A binder for this site on the Bacteroidota phosphoribosylpyrophosphate synthetase has to bury nonpolar surface in very polar surroundings. A helix rich in charged side chains lies beside strands and loops where valine and leucine mingle with serine, asparagine and lysine, and any polar group that is covered must be compensated for the water it loses. The structures described here, and each verdict on whether a mutation strengthens, weakens or maintains binding, are computed rather than measured.

The target sequence is: MSNEYAKNERDNIEKYQAKGYTSNFSVVDGKLVDVEEKTKYTPQQVFVVEEHRYEGMSNPSDMSILYVIKTEDNNKGTALIGYGPTGNLNAAEFFKDIPKENYNN

The starting design, a 90-residue minibinder, is: SPLGMTYRAVLDSVMHVEGDTYKVHLVVYAEDRRGNVREQHWHFFLNARTDRIVGVQAYGVKSPEEYAEAAEAVREKAKEVARALRELRR

Structure prediction before any mutation:
């Protein structure tokens, strides 16, 4: 059961990479970071194109969200954020701070 | 390291997902010049055939600069893990 959720996460990452969303983003210290290009973004500079939520079949608290992202300078990629029992509060706060108009528009 | 840090990546767990893809958890021990050690926790998908990693989740990293430095150790450890996984398939 758990590897089916991991497969779904991996499959969606590959799907969006094929659509040009190839950058790998993480959230570190209140910034969205492109690991390979060393660029950093504030929430105001980030646009969320899509969100895909993944929940465990037997444990709903094992949640992750795949964010499909475009930045102001047109850097396109994905960020996979885990929200398990301890949660990543820093990443959650970053995405909460993204202006509402930057979501799905 | 410009930050004066050393990083040691240790495999915590691996789970087979499908084909050549594995979900990997590494613990990275980050030591500063004063000998203080912090744990970082890195999770990602690893393709054992190509060494490519995607879907990186990292916890316990204090700055983007530290992330970039630690990622070097993570990539090197991921190559070791990928090699080991290829050998287990025989």
């Amino acid at each position: 059961m758990s590897n089916e959720y991991a497969k779904n996460e991996r499959d969606n990452i590959e799907k969006y990479q094929a659509k040009g969303y190839t950058s790998n983003f993480s959230v570190v210290d209140g910034k969205l970071v492109d690991v390979e290009e060393k660029t950093k973004y504030t929430p105001q500079q980030v646009f969320v194109v899509e969100e895909h939520r993944y929940e465990g079949m037997s444990n709903p608290s094992d949640m992750s969200i795949l964010y499909v992202i475009k930045t102001e300078d047109n850097n396109k990629g994905t960020a996979l954020i885990g929200y398990g029992p301890t949660g990543n509060l820093n990443a959650a706060e970053f995405f909460k701070d993204i202006p509402k108009e930057n979501y799905n528009n | 390291s410009p930050l004066g840090m050393t990083y040691r990546a240790v495999l915590d767990s691996v789970m087979h997902v499908e084909g050549d893809t594995y979900k990997v958890h590494l613990v990275v021990y980050a030591e500063d010049r004063r000998g203080n050690v912090r744990e970082q926790h890195w999770h990602f998908f690893l393709n054992a055939r190509t060494d490519r990693i995607v879907g990186v989740q990292a916890y316990g990293v204090k700055s983007p600069e530290e992330y970039a430095e630690a990622a070097e150790a993570v990539r090197e450890k991921a190559k070791e893990v990928a090699r080991a996984l290829r050998e287990l398939r025989r």

In the starting model, the binder's strands lie against the target helix and reach across to target L80 and N88, while the binder's helix meets the region around target V28 and V35. Each round mutates the running best and is compared with it.

The first round makes V17→W in the binder's first strand, where valine rests against A6 and K7 of the target helix. The mutation is predicted to be damaging. The variant cannot be placed reliably on the target, so its contacts are unknown, but an indole may be too bulky for a position so close to the helix.

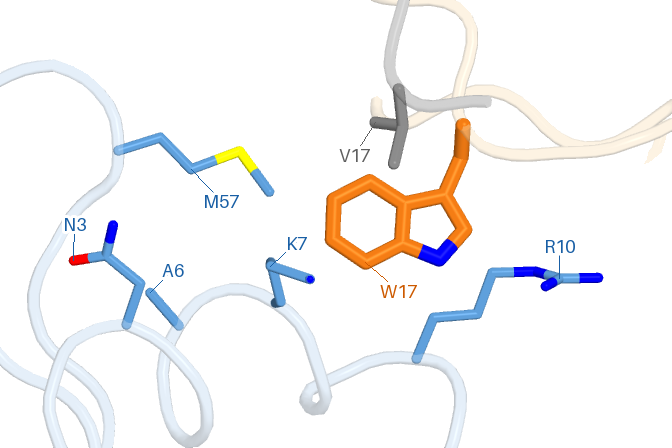
V17→W beside target N3, A6, K7 and R10, with the old side chain in gray, the new one in orange and target residues in blue. In every panel, a dashed line is a polar contact in that particular model; a bond that most other predictions lack is treated as absent in the text.

The second round, F45→W, enlarges a third-strand ring that lies across target A6, E9, R10 and I13. Predicted affinity is lower, and no dependable complex emerges. Phenylalanine plausibly fits among the aliphatic parts of these side chains in a way that the wider indole cannot.

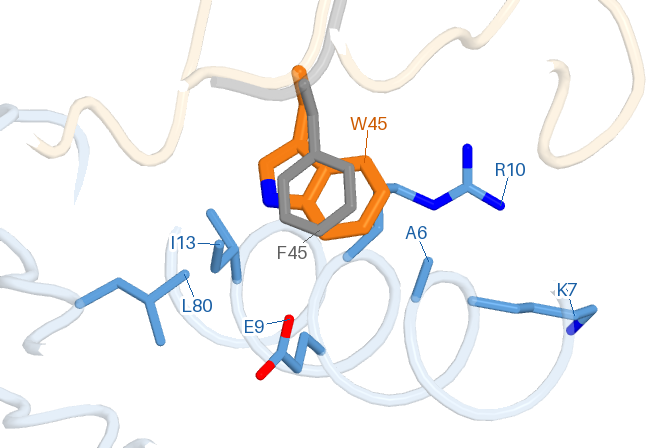
F45→W with target A6, E9, R10 and I13.

In the third round, G55→F/Q57→R alters a loop glycine that grazes target I13, N24 and L80, and a glutamine that contacts target L80 and hydrogen-bonds to the backbone of G82. Together they are expected to hurt. The binding mode is uncertain, and crowding, lost backbone freedom or a missing hydrogen bond could each be responsible.

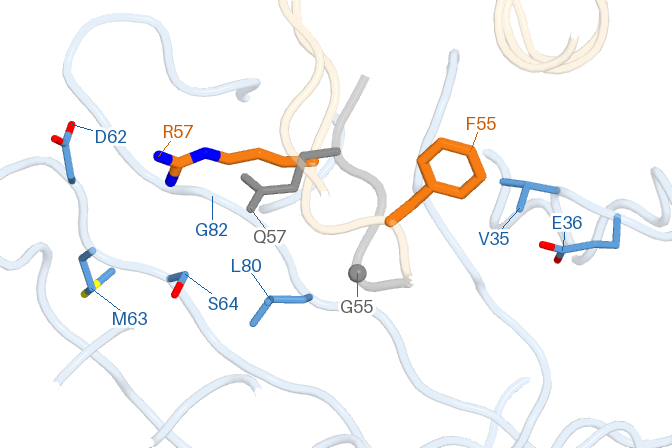
G55→F/Q57→R, with target residues including V35, E36, L80 and G82.

The fourth round returns to the valine facing target A6 and K7 with V17→A. Predicted binding is reduced. There is no trustworthy geometry to inspect, though a lone methyl group would presumably cover too little of the helix.

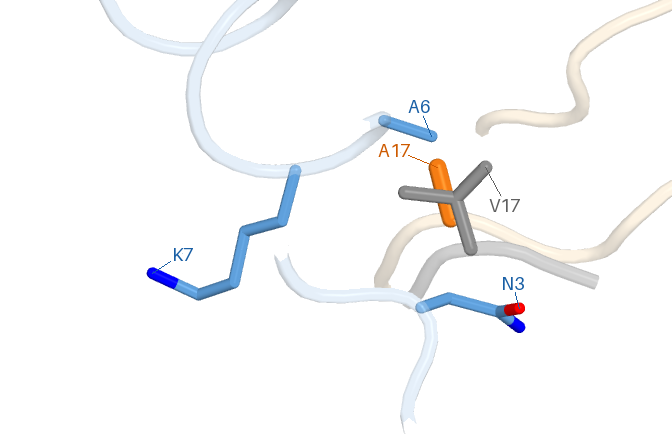
V17→A near target N3, A6 and K7.

The fifth round introduces T21→L/V56→K. Binder T21, in the second strand, leans on target R10, while V56 makes a backbone hydrogen bond to target S26 from a loop. The pair is predicted to impair binding, and the arrangement of the complex is unresolved. Removing a hydroxyl beside arginine and bringing a charge into the interface are both possible costs, which this round cannot separate.

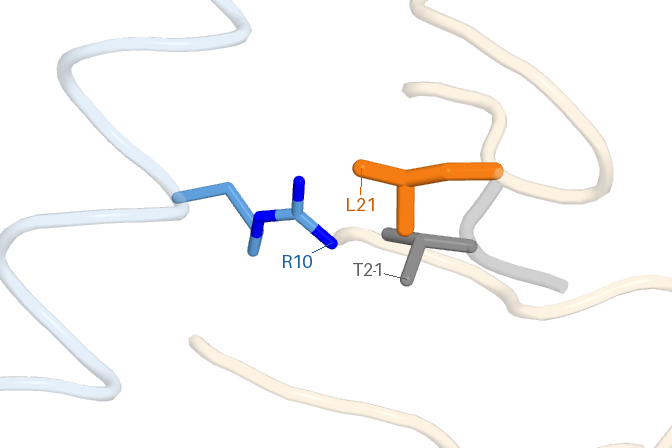
T21→L next to target R10.

In the sixth round, V17→T replaces one methyl of the valine against target A6 and K7 with a hydroxyl. Predicted affinity is lower, with no reliable placement of the binder. Because threonine has nearly the shape of valine, the result suggests that nonpolar character matters here as well as size.

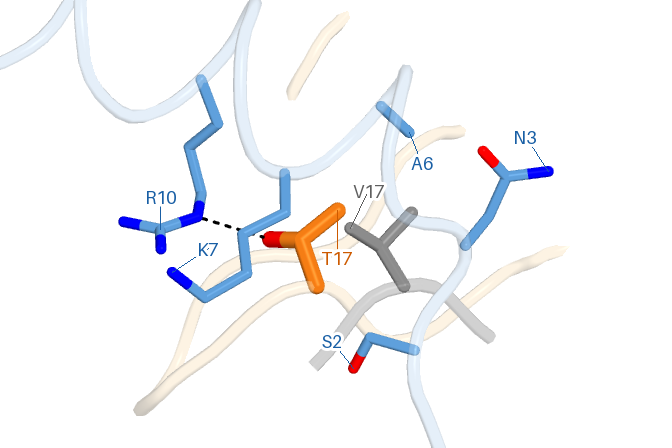
V17→T with target N3, A6, K7 and R10.

The seventh round makes A71→S in the binder's helix, where alanine only brushes target V35. The mutation is expected to hurt. So marginal a contact explains little, and the variant's own contacts are uncertain, although serine's weaker preference for helices may contribute.

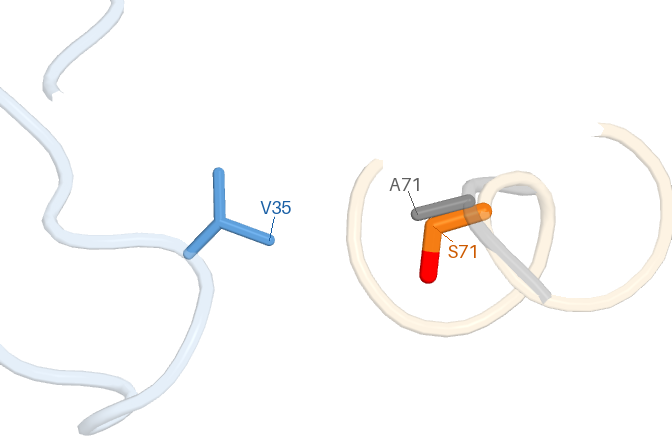
A71→S near target V35, with the variant overlaid on the earlier design's pose.

The eighth round, Y59→N, shortens a fifth-strand residue that lies against target N88. It is predicted to be tolerated, ranking about level with the starting design, which remains the running best. Asparagine still reaches N88, so this polar loop contact appears not to need an aromatic ring.

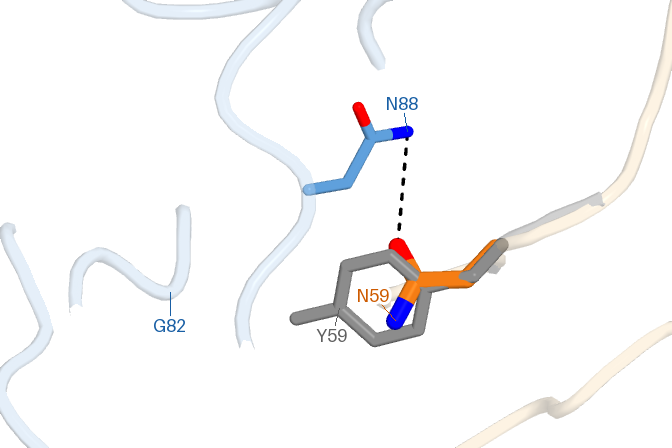
Y59→N with target G82 and N88.

The ninth round, F45→N/R75→K, replaces the ring covering target A6, E9, R10 and I13, along with a helix arginine at the fringe of target V35. Predicted binding is reduced, and the model settles on no credible orientation. Loss of the ring's broad nonpolar face is a plausible cause, but the lysine's effect is not isolated.

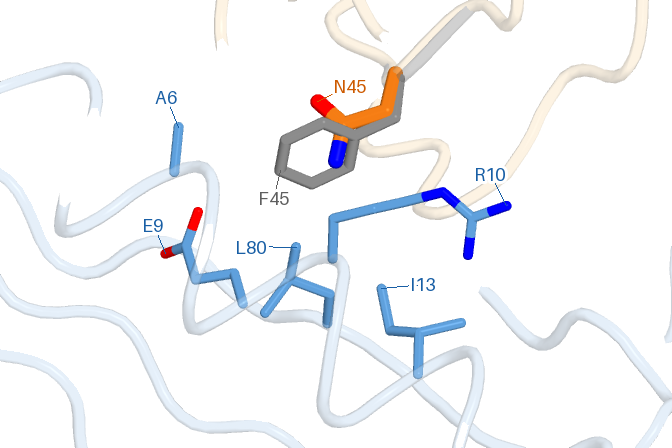
F45→N superimposed on the earlier design's pose, with target A6, E9, R10, I13 and L80.

In the tenth round, Y67→F removes the hydroxyl from a helix tyrosine that hydrogen-bonds to target S26 and sits against S26, V28 and V35. The mutation is predicted to be advantageous, and the variant becomes the running best. Phenylalanine gives up the hydrogen bond but keeps those neighbors and adds target V33, while binder V56 now meets target V35. Closer packing over the valines may outweigh the polar interaction in this background.

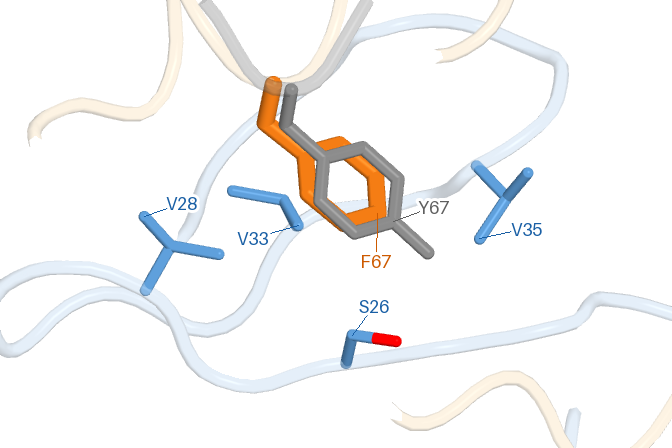
Y67→F among target S26, V28, V33 and V35.

The eleventh round applies F67→S to the ring now covering target S26, V28, V33 and V35. Predicted affinity is far lower, and the binder has no well-defined position. Serine is probably too small and polar to shield a valine cluster that either aromatic residue can cover, and F67 is retained.

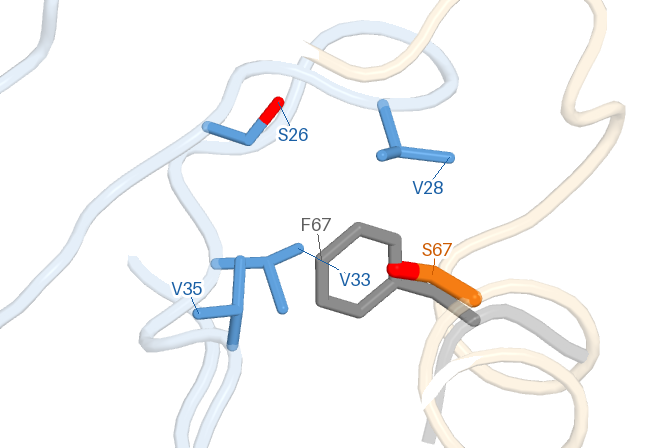
F67→S with target S26, V28, V33 and V35.

The twelfth round, V61→L, lengthens a binder loop residue in contact with target V28. It is predicted to impair binding. Leucine only skims V28, suggesting that the compact, branched valine fits better. A salt bridge from binder K23 to target E9 and a hydrogen bond from binder Y59 to the target G82 backbone appear, but evidently do not compensate.

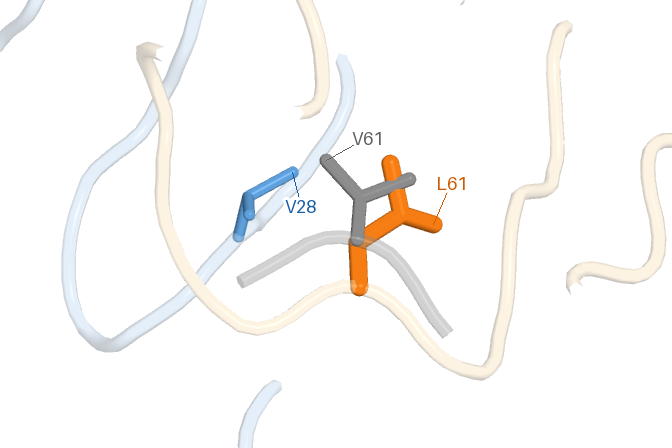
V61→L beside target V28.

The thirteenth round makes Q57→S, at the glutamine that touches target L80 and hydrogen-bonds to the G82 backbone. The mutation is predicted to be damaging. Serine makes only glancing contact with target S26, L80 and G82, and binder V56 leaves target V35, although binder K23 pairs with target E9. Polarity alone seems insufficient without the length to reach the target backbone.

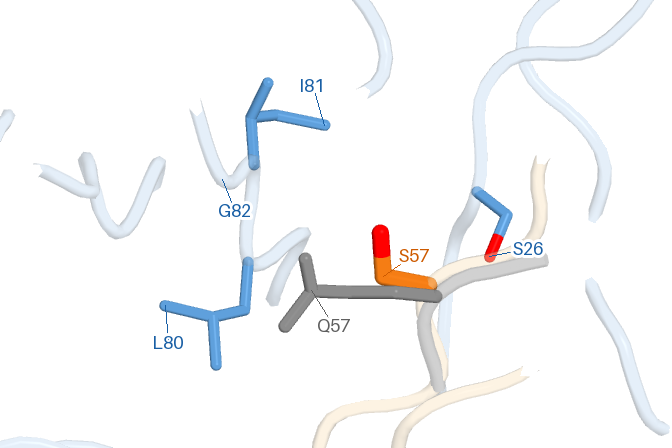
Q57→S with target S26, L80, I81 and G82.

In the fourteenth round, V54→Y changes a fourth-strand valine that, in the running best, contacts target I13 and N24. Predicted binding is greatly improved, and Y54 is carried forward alongside F67. The tyrosine lies along target R10, I13 and E14 and hydrogen-bonds to E14. Elsewhere, binder K23 gains a salt bridge to target E9, and binder A68 loses contact with target K38. Tyrosine probably suits this mixed surface because its ring covers aliphatic carbon while its hydroxyl offers the glutamate a partner.

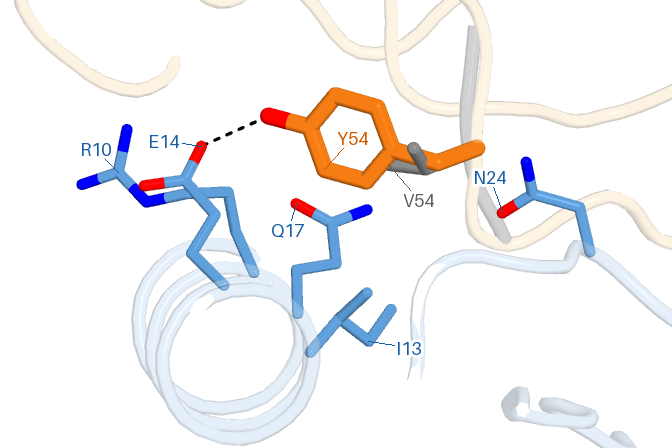
V54→Y with target R10, I13, E14, Q17 and N24.

The fifteenth round, Y54→W, exchanges that tyrosine, with its contacts to target R10, I13 and E14, for a larger aromatic residue. The exchange is expected to hurt severely. Of those neighbors, tryptophan retains only I13, and the E14 hydrogen bond disappears. Binder E18, T21 and V56 also lose their packing against target K7, R10 and V35, respectively, while target K38 gains contact with binder A68 but lies near the like charge of binder R75. These scattered changes suggest that the indole shifts the whole binder.

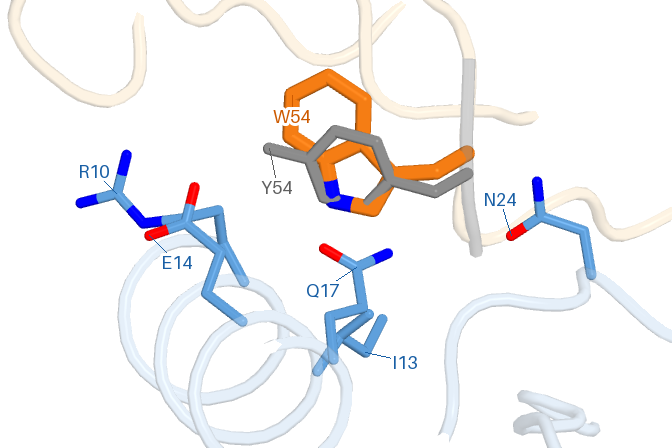
Y54→W with target R10, I13, E14, Q17 and N24.

The sixteenth round applies V17→L/F67→Y to the design carrying Y54 and F67. Here the valine touches target A6, K7 and R10, and the phenylalanine covers target S26, V28, V33 and V35. The pair is predicted to improve binding and is kept. Both new residues preserve those contacts, and Y67 restores the hydrogen bond to S26. Binder E18 and A71 gain packing against target R10 and V35, respectively, while binder K23 loses its salt bridge to target E9. Leucine may fill its site more fully, and tyrosine now combines its hydrogen bond with the V33 contact it originally lacked. Neither mutation can be credited alone, particularly as phenylalanine is preferred in the earlier background.

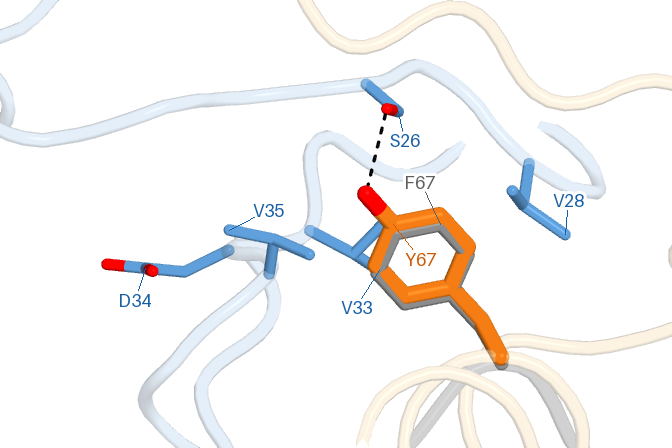
F67→Y with target S26, V28, V33, D34 and V35.

The best design overall thus differs from the start by V17→L/V54→Y, with position 67 back at tyrosine. Its predicted affinity is far higher than that of the starting design, and its interface is modelled with confidence. Its sequence is: SPLGMTYRAVLDSVMHLEGDTYKVHLVVYAEDRRGNVREQHWHFFLNARTDRIYGVQAYGVKSPEEYAEAAEAVREKAKEVARALRELRR

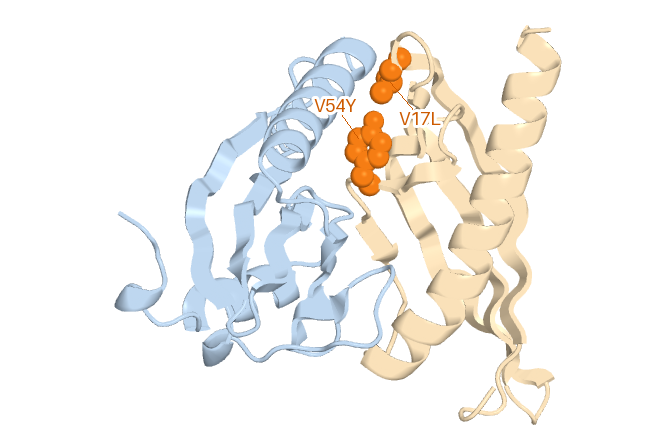
The whole final complex, with the target in pale blue, the binder in pale orange and the side chains that differ from the start as orange spheres.

Along the target helix, the predictions favor closely fitted side chains that cover the carbon-rich parts of a charged surface. Binder position 54 is best served by tyrosine, which spans target R10, I13 and E14 and hydrogen-bonds to the glutamate. Position 45 favors phenylalanine, and position 17 a medium aliphatic residue, valine or, as in the best design, leucine. Around them, binder E18 forms salt bridges with target K7 and R10, and binder T21 hydrogen-bonds to R10. The salt bridge from binder K23 to target E9 is a poor guide, since it appears in both better and worse variants and is absent from the best.

Over the target strands, the predictions favor an aromatic ring at binder position 67 to cover target V28, V33 and V35, with the choice between tyrosine and phenylalanine possibly depending on context. They also favor keeping valine at binder position 61, alanine at 71, and glutamine at 57 to reach the target G82 backbone, whereas position 59 accepts either tyrosine or asparagine. The substitutions to avoid are tryptophan at 17, 45 or 54, a small or polar residue at 17, and serine at 57, 67 or 71. Predicted binding is strongest when nonpolar patches are covered without excess bulk and polar groups can reach a partner.